# Side-chain choices for a nanobody against a response regulator

The target was an alphaproteobacterial response regulator with CheY-like receiver, AAA-type ATPase and DNA-binding domains.

Target sequence, possibly a single domain: MSDGVVLIVEDETMILLDLESALEEAGFQVVGVRNAAEALAAFDPDPTRFKAVLTDIRLGPGQSGWEIARHLRRSNSTIPVVYMSGDSAVHWGAEGVPNSIMITKPFFLPQIITAVSQLLNARQAPETHI

Starting nanobody, numbered sequentially along the chain: EVQLVESGGGLVQPGGSLTLSCAASGFTSDINITAWYRQAPGKKRELVAGIDSGGKTHYDDSVKGRFTISRDNAKNSVYLQMNSLRAEDTAVYYCARFELRGGIWEPPVWGQGTLVTVSS

Predicted complex (target, then binder):
Amino acid sequence: MSDGVVLIVEDETMILLDLESALEEAGFQVVGVRNAAEALAAFDPDPTRFKAVLTDIRLGPGQSGWEIARHLRRSNSTIPVVYMSGDSAVHWGAEGVPNSIMITKPFFLPQIITAVSQLLNARQAPETHI
Amino acid sequence: EVQLVESGGGLVQPGGSLTLSCAASGFTSDINITAWYRQAPGKKRELVAGIDSGGKTHYDDSVKGRFTISRDNAKNSVYLQMNSLRAEDTAVYYCARFELRGGIWEPPVWGQGTLVTVSS
């Protein structure tokens, strides 16, 4: 069972609902928001609240997923980040935060679950007792 | 594992030309992108040009018409031909490789960088 709250940033309502439902079925608690201002309002009061962020790059007016991820990483330097993008991966090399994952649109919902899970496992795995 | 080695940097006068090389070693996916980035002192890293495994290219507006990216699959190499160089092109140039596996882009692998200095 997953124990993390995942922040989802997606401006298209139907996609956001699908993502929320899929992550909840996979055992995550979720907070879904539609733009950068809402994402920061959810995050900034408690930067440790979220175990991962899943963000679309293009979110209409305001800051993009690139800026959101950089902002979050200033207060939670290792927060897992998954980007969803319809653009070429070349922009990820310039704009993406380190150790993030990019998923190309269109995507299957299981790819999202796999990406989030892989990053959560990697954040905790390497050195320990095991 | 994939490793990348850049070469071809150096000192050149404004208006001159250089060719950068990015040689890849190791196994790679059928769907991949190789791209060049640059970082000048005190500036953030920016995209210069990219080419995918099918030959589709992308260029930053600041280099269109002056730079050409190309790919030699037999040598596992990508080249950046830089013409009409300007002082503003001075930077460390890095190549990066992106590989798509299972619908997910793996984190990029980066070269160590090659310095290009355009001196007036």

All structures and effects on binding here were computed rather than measured, with each outcome reflecting how favorably a model judged the predicted interface.

## The patch around target residues A89 to G93

The first mutant changed G to A at position 50, in the binder's CDR2, and predicted affinity was far lower. G50 had only grazed target V90, and with alanine the nanobody could not be placed reliably. There may have been little room for even a methyl group.

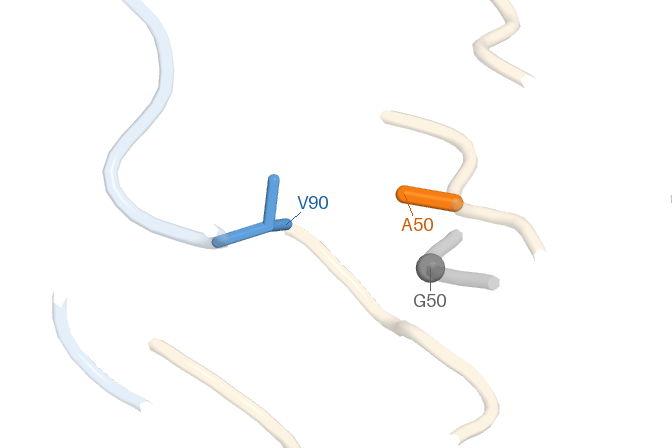
G to A at position 50 near target V90, with the old residue in gray, the new one in orange and the target in blue. These views use one predicted model apiece and draw its polar contacts as dashes; only those that persist from model to model count as bonds in the text.

F to R at position 98, in CDR3, was expected to hurt badly. The phenyl ring had rested against target A89, W92 and G93, whereas the mutant had no dependable binding mode. A charged group was probably costly to bury against this largely nonpolar patch.

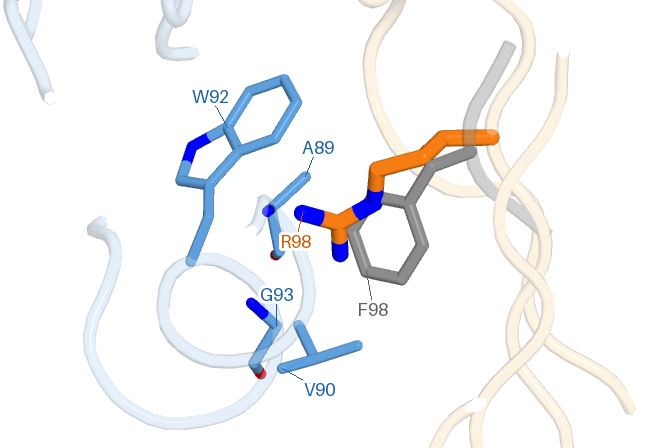
F to R at position 98, overlaid on the earlier pose, with target A89, V90, W92 and G93.

Combining F to W at position 98 with W to P at position 105 gave a much poorer predicted binder, with no trustworthy pose. In CDR3, W105 had covered target A89, W92 and M102, hydrogen-bonded to T104 and paired its backbone with that of M102. Proline lacks both the aromatic surface and a backbone NH, a plausible cause, although the two substitutions were not separated.

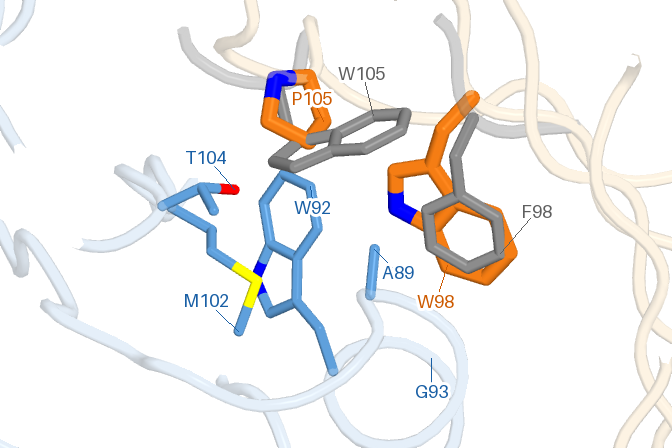
F to W at position 98 and W to P at position 105, overlaid on the earlier pose, with target A89, W92, G93, M102 and T104.

## CDR3 along the target strand and W92

With G to V at position 103, predicted affinity was higher. The glycine had made only glancing contact with target I103, T104 and Q111. Valine settled against these and target F107, and formed a backbone hydrogen bond with T104. Its branched side chain favors extended backbones, so it may have steadied the strand pairing while adding nonpolar contact. This mutant became the best design so far and the basis for what followed.

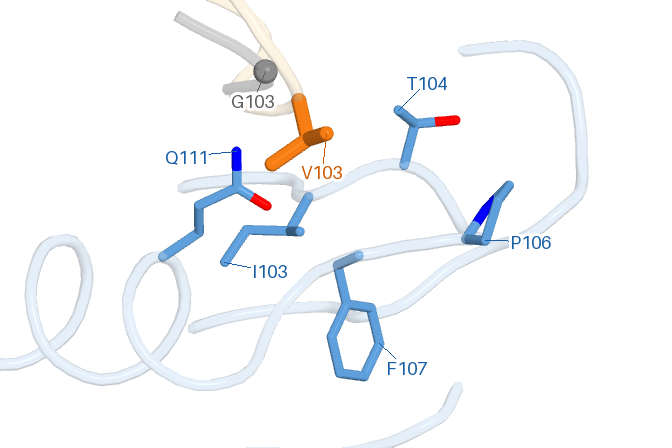
G to V at position 103, with target I103, T104, P106, F107 and Q111.

Changing W to Y at position 105 lowered predicted affinity sharply. Tyrosine still met target A89, W92 and M102 and kept the backbone bond, while binder I33, A35 and L47 gained contacts with target S88, V90 and H91, respectively. The contacts did not explain the loss, though the smaller ring may have filled the site less well.

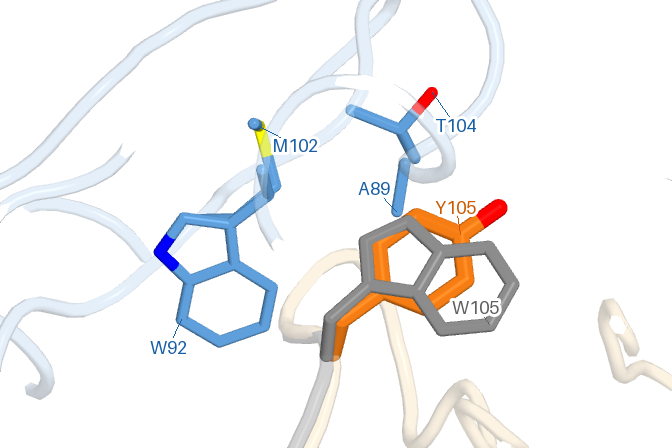
W to Y at position 105, with target A89, W92, M102 and T104.

F to Q at position 98 made a far poorer predicted binder. Glutamine traded the ring's contacts with target A89, W92 and G93 for a hydrogen bond to the A89 backbone, and the nanobody shifted. That bond apparently could not replace the nonpolar packing.

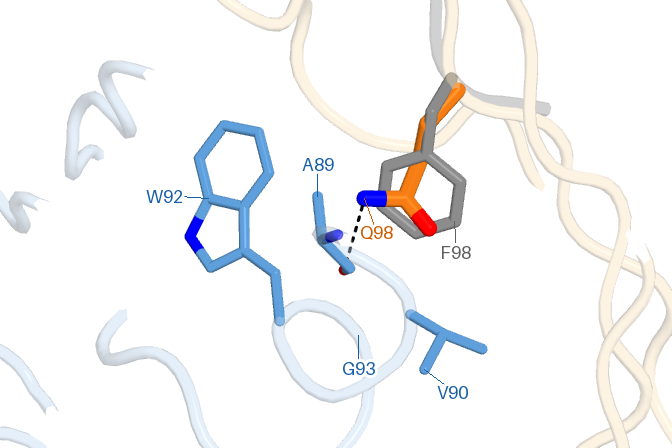
F to Q at position 98, with target A89, V90, W92 and G93.

F to M at position 98 left predicted affinity about the same. Methionine retained only the contact with target W92, while binder I33 reached target V90, and binder L47 and H58 reached target H91. A flexible hydrophobic side chain seemed an adequate stand-in for the ring, but F98 was kept.

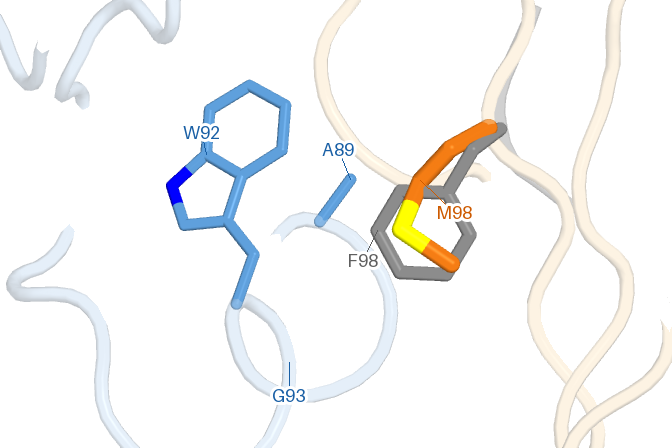
F to M at position 98, with target A89, W92 and G93.

## CDR1 and CDR2 beside target V90

In CDR1, I to F at position 33 was expected to hurt. Isoleucine had leaned on target A89, and phenylalanine lay against S88 and V90 instead. The rigid ring may have fitted this spot awkwardly despite its wider reach.

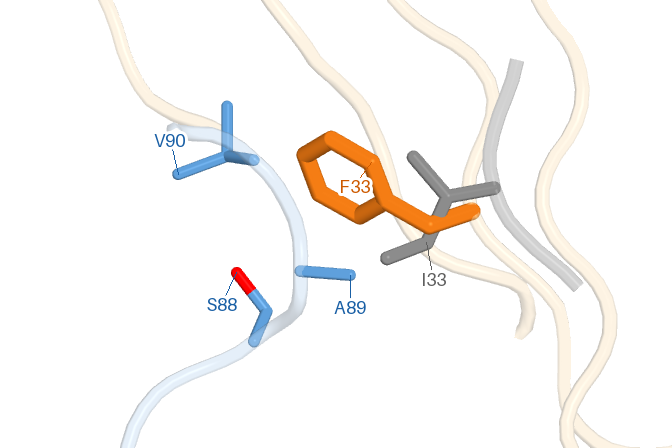
I to F at position 33, with target S88, A89 and V90.

G to A at position 50, now in the design carrying V103, gave lower predicted affinity. Alanine sat directly against target V90, which glycine had only brushed, and binder I33 also gained contact with V90. Both alanine mutants were consistent with V90 needing the space that glycine leaves.

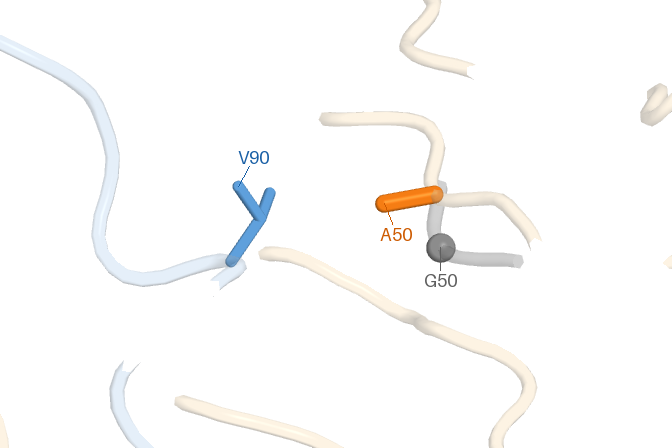
G to A at position 50, with target V90.

## The CDR3 tip

Pairing R to P at position 101 with V to G at position 103 was expected to hurt greatly. Neither residue at 101 made lasting contact with the target. Position 103 lost its hold on target I103, T104, F107 and Q111, and its backbone bond moved from T104 to M102 in a different binding orientation. Removing valine probably contributed, and proline may also have reshaped the loop.

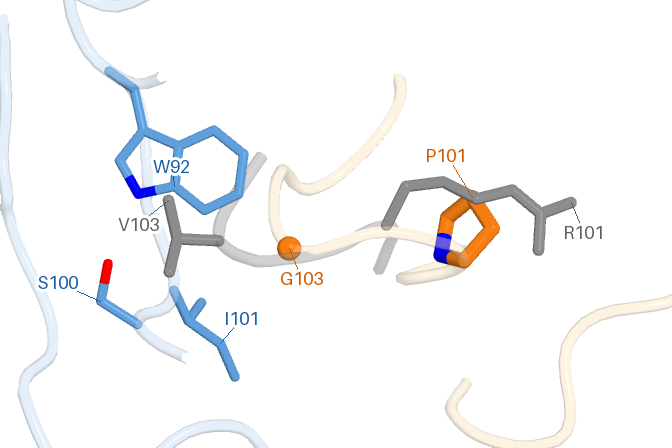
R to P at position 101 and V to G at position 103, with the old binder overlaid on the new pose beside target W92, S100 and I101.

V to W at position 103 produced a poorer predicted binder. Tryptophan preserved the backbone bond to target T104 and the contact with Q111, but exchanged packing against I103, T104 and F107 for P106. It was probably too large for the space valine occupied.

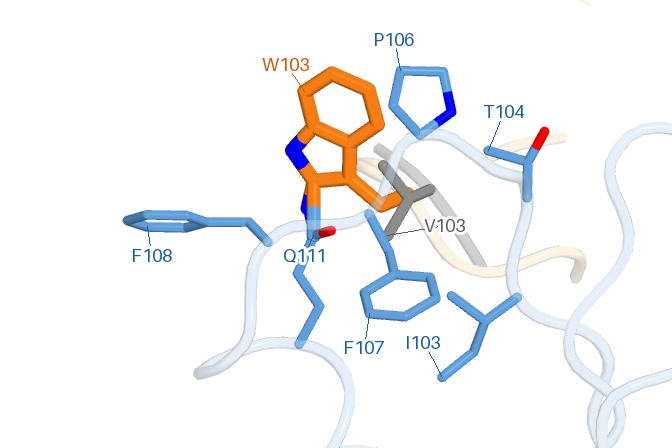
V to W at position 103, with target I103, T104, P106, F107, F108 and Q111.

## Across the target surface from S88 to G93

Predicted affinity was essentially unchanged by H to W at position 58, in CDR2. Both rings lay against target S88 and V90, so the extra bulk found no new partner. H58 stayed in the best design so far.

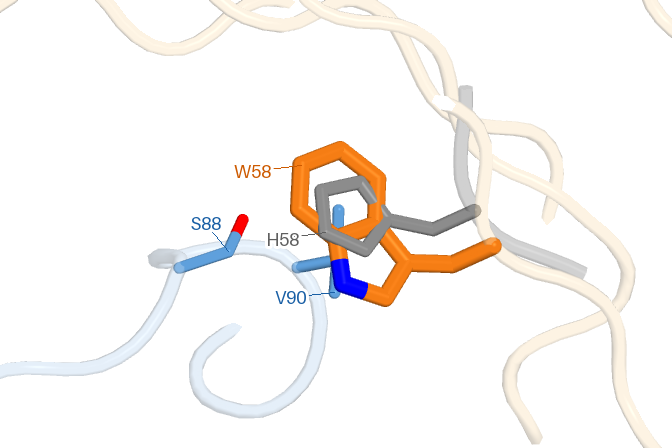
H to W at position 58, with target S88 and V90.

E to Y at position 106, in CDR3, lowered predicted affinity. Glutamate had skimmed target W92, and tyrosine only skimmed W92 and Q118. Nearby, binder I104 gained contact with target I101, and binder W105 hydrogen-bonded to target T104, but binder L100 and V103 both lost their packing against T104. The cost may have come from this rearrangement of the loop.

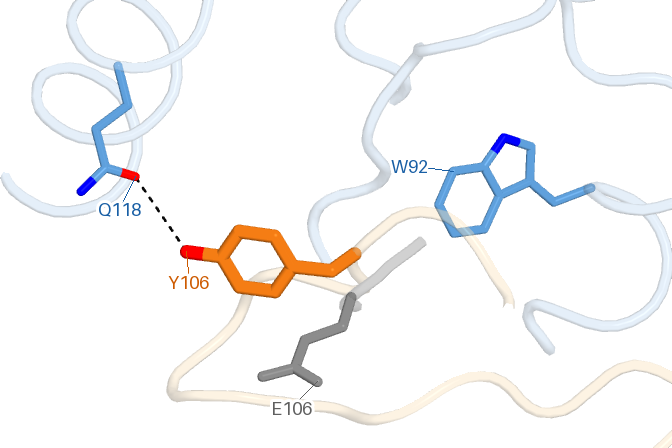
E to Y at position 106, with target W92 and Q118.

The mutant carrying I to L at position 33 and F to Y at position 98 was a poorer predicted binder. Leucine kept target A89 and added V90. Tyrosine stayed against target W92 and hydrogen-bonded to the G93 backbone, but no longer packed against A89 or G93. Its hydroxyl may have displaced the ring, though neither substitution was tested alone.

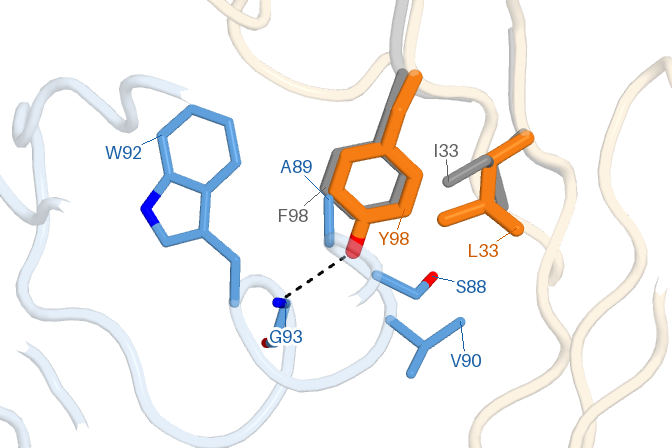
I to L at position 33 and F to Y at position 98, with target S88, A89, V90, W92 and G93.

Predicted affinity fell steeply with F to E at position 98. Without the ring against target A89, W92 and G93, no convincing complex emerged. Alongside the arginine and glutamine results, this suggested that the patch disfavored strongly polar side chains whatever their charge.

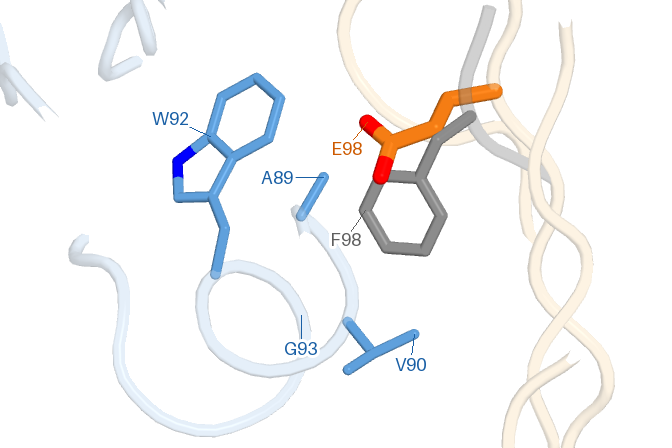
F to E at position 98, overlaid on the earlier pose, with target A89, V90, W92 and G93.

V to G at position 103 together with W to F at position 105 gave much lower predicted affinity. Glycine still hydrogen-bonded to target T104 but lost all of valine's packing. Phenylalanine retained target A89, W92 and M102, including the backbone bond, and added T104. Backbone pairing was apparently insufficient with smaller side chains, although each substitution's share of the loss was unclear.

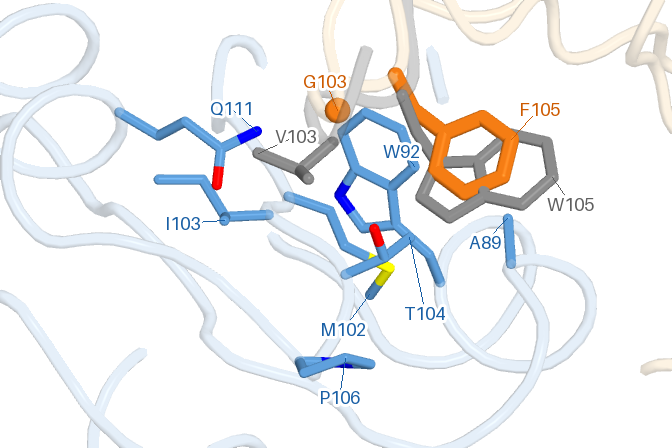
V to G at position 103 and W to F at position 105, with target A89, W92, M102, I103, T104, P106 and Q111.

H to E at position 58 was expected to help. Histidine had simply rested against target S88 and V90. Glutamate kept the V90 contact and hydrogen-bonded to target S88 and H91, while binder A35 and F98 also closed in on V90. A carboxylate is a good hydrogen-bond acceptor and probably suited these polar neighbors better than either ring had. E58 joined V103 in the best design so far.

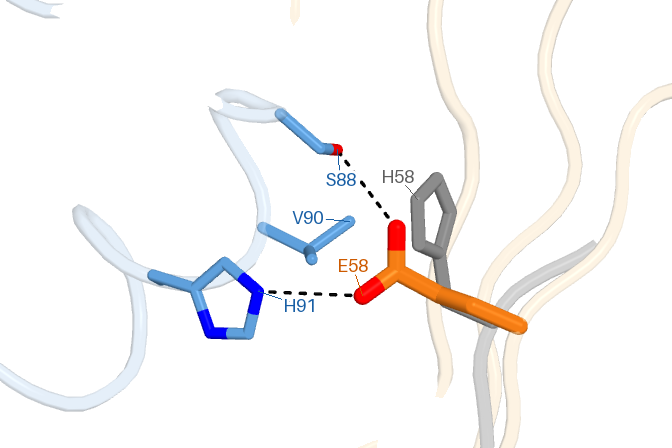
H to E at position 58, with target S88, V90 and H91.

I to M at position 33 plus E to D at position 106 yielded a better predicted binder, and both were kept. Isoleucine had by then only light contact with target S88, A89 and V90, whereas methionine nestled against them. Aspartate, like glutamate, scarcely reached target W92, and the salt bridge from binder K44 to target E95 disappeared. Methionine's flexible reach was a plausible source of the gain, but its effect was not isolated.

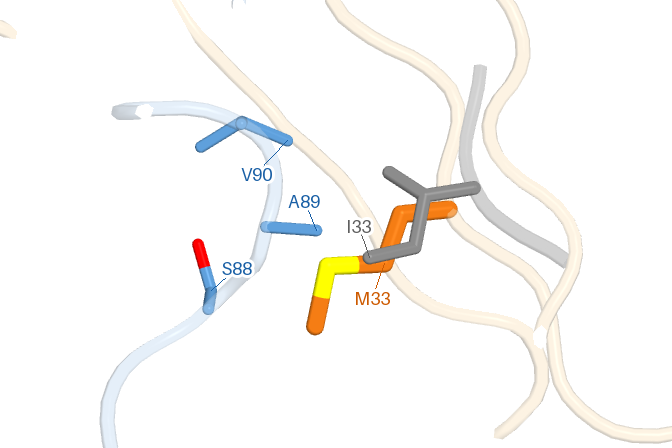
I to M at position 33, with target S88, A89 and V90.

## The whole interface

The best design overall carried M33, E58, V103 and D106. It had a confidently modelled interface and far higher predicted affinity than the starting nanobody.

Final sequence: EVQLVESGGGLVQPGGSLTLSCAASGFTSDINMTAWYRQAPGKKRELVAGIDSGGKTEYDDSVKGRFTISRDNAKNSVYLQMNSLRAEDTAVYYCARFELRGVIWDPPVWGQGTLVTVSS

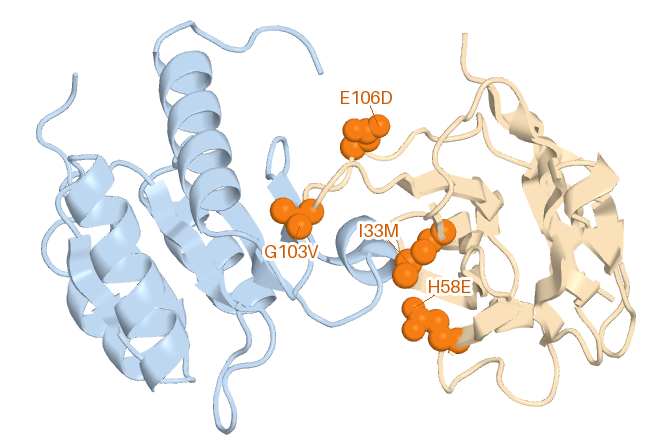
The final complex, with the target in pale blue, the binder in pale orange and side chains that differ from the start as orange spheres.

The predictions favored a binder that covered target A89, V90, W92 and G93 with hydrophobic side chains. That meant phenylalanine or methionine at binder position 98 and tryptophan at 105, surrounded by the unchanged A35, Y37, L47, P108 and W110. Along the target strand, they favored backbone pairing with M102 and T104, supported by a compact valine at binder position 103.

Near target S88 and H91, the preference was for a hydrogen-bonding glutamate at binder position 58, with glycine at 50 leaving room for target V90. Methionine at binder position 33 was favored in combination with aspartate at 106.

The predictions argued against charged or strongly polar residues at binder position 98, smaller rings at 105, glycine or tryptophan at 103, alanine at 50, phenylalanine at 33 and tyrosine at 106. Added contacts alone were a poor guide, and side-chain shape and polarity appeared to matter more.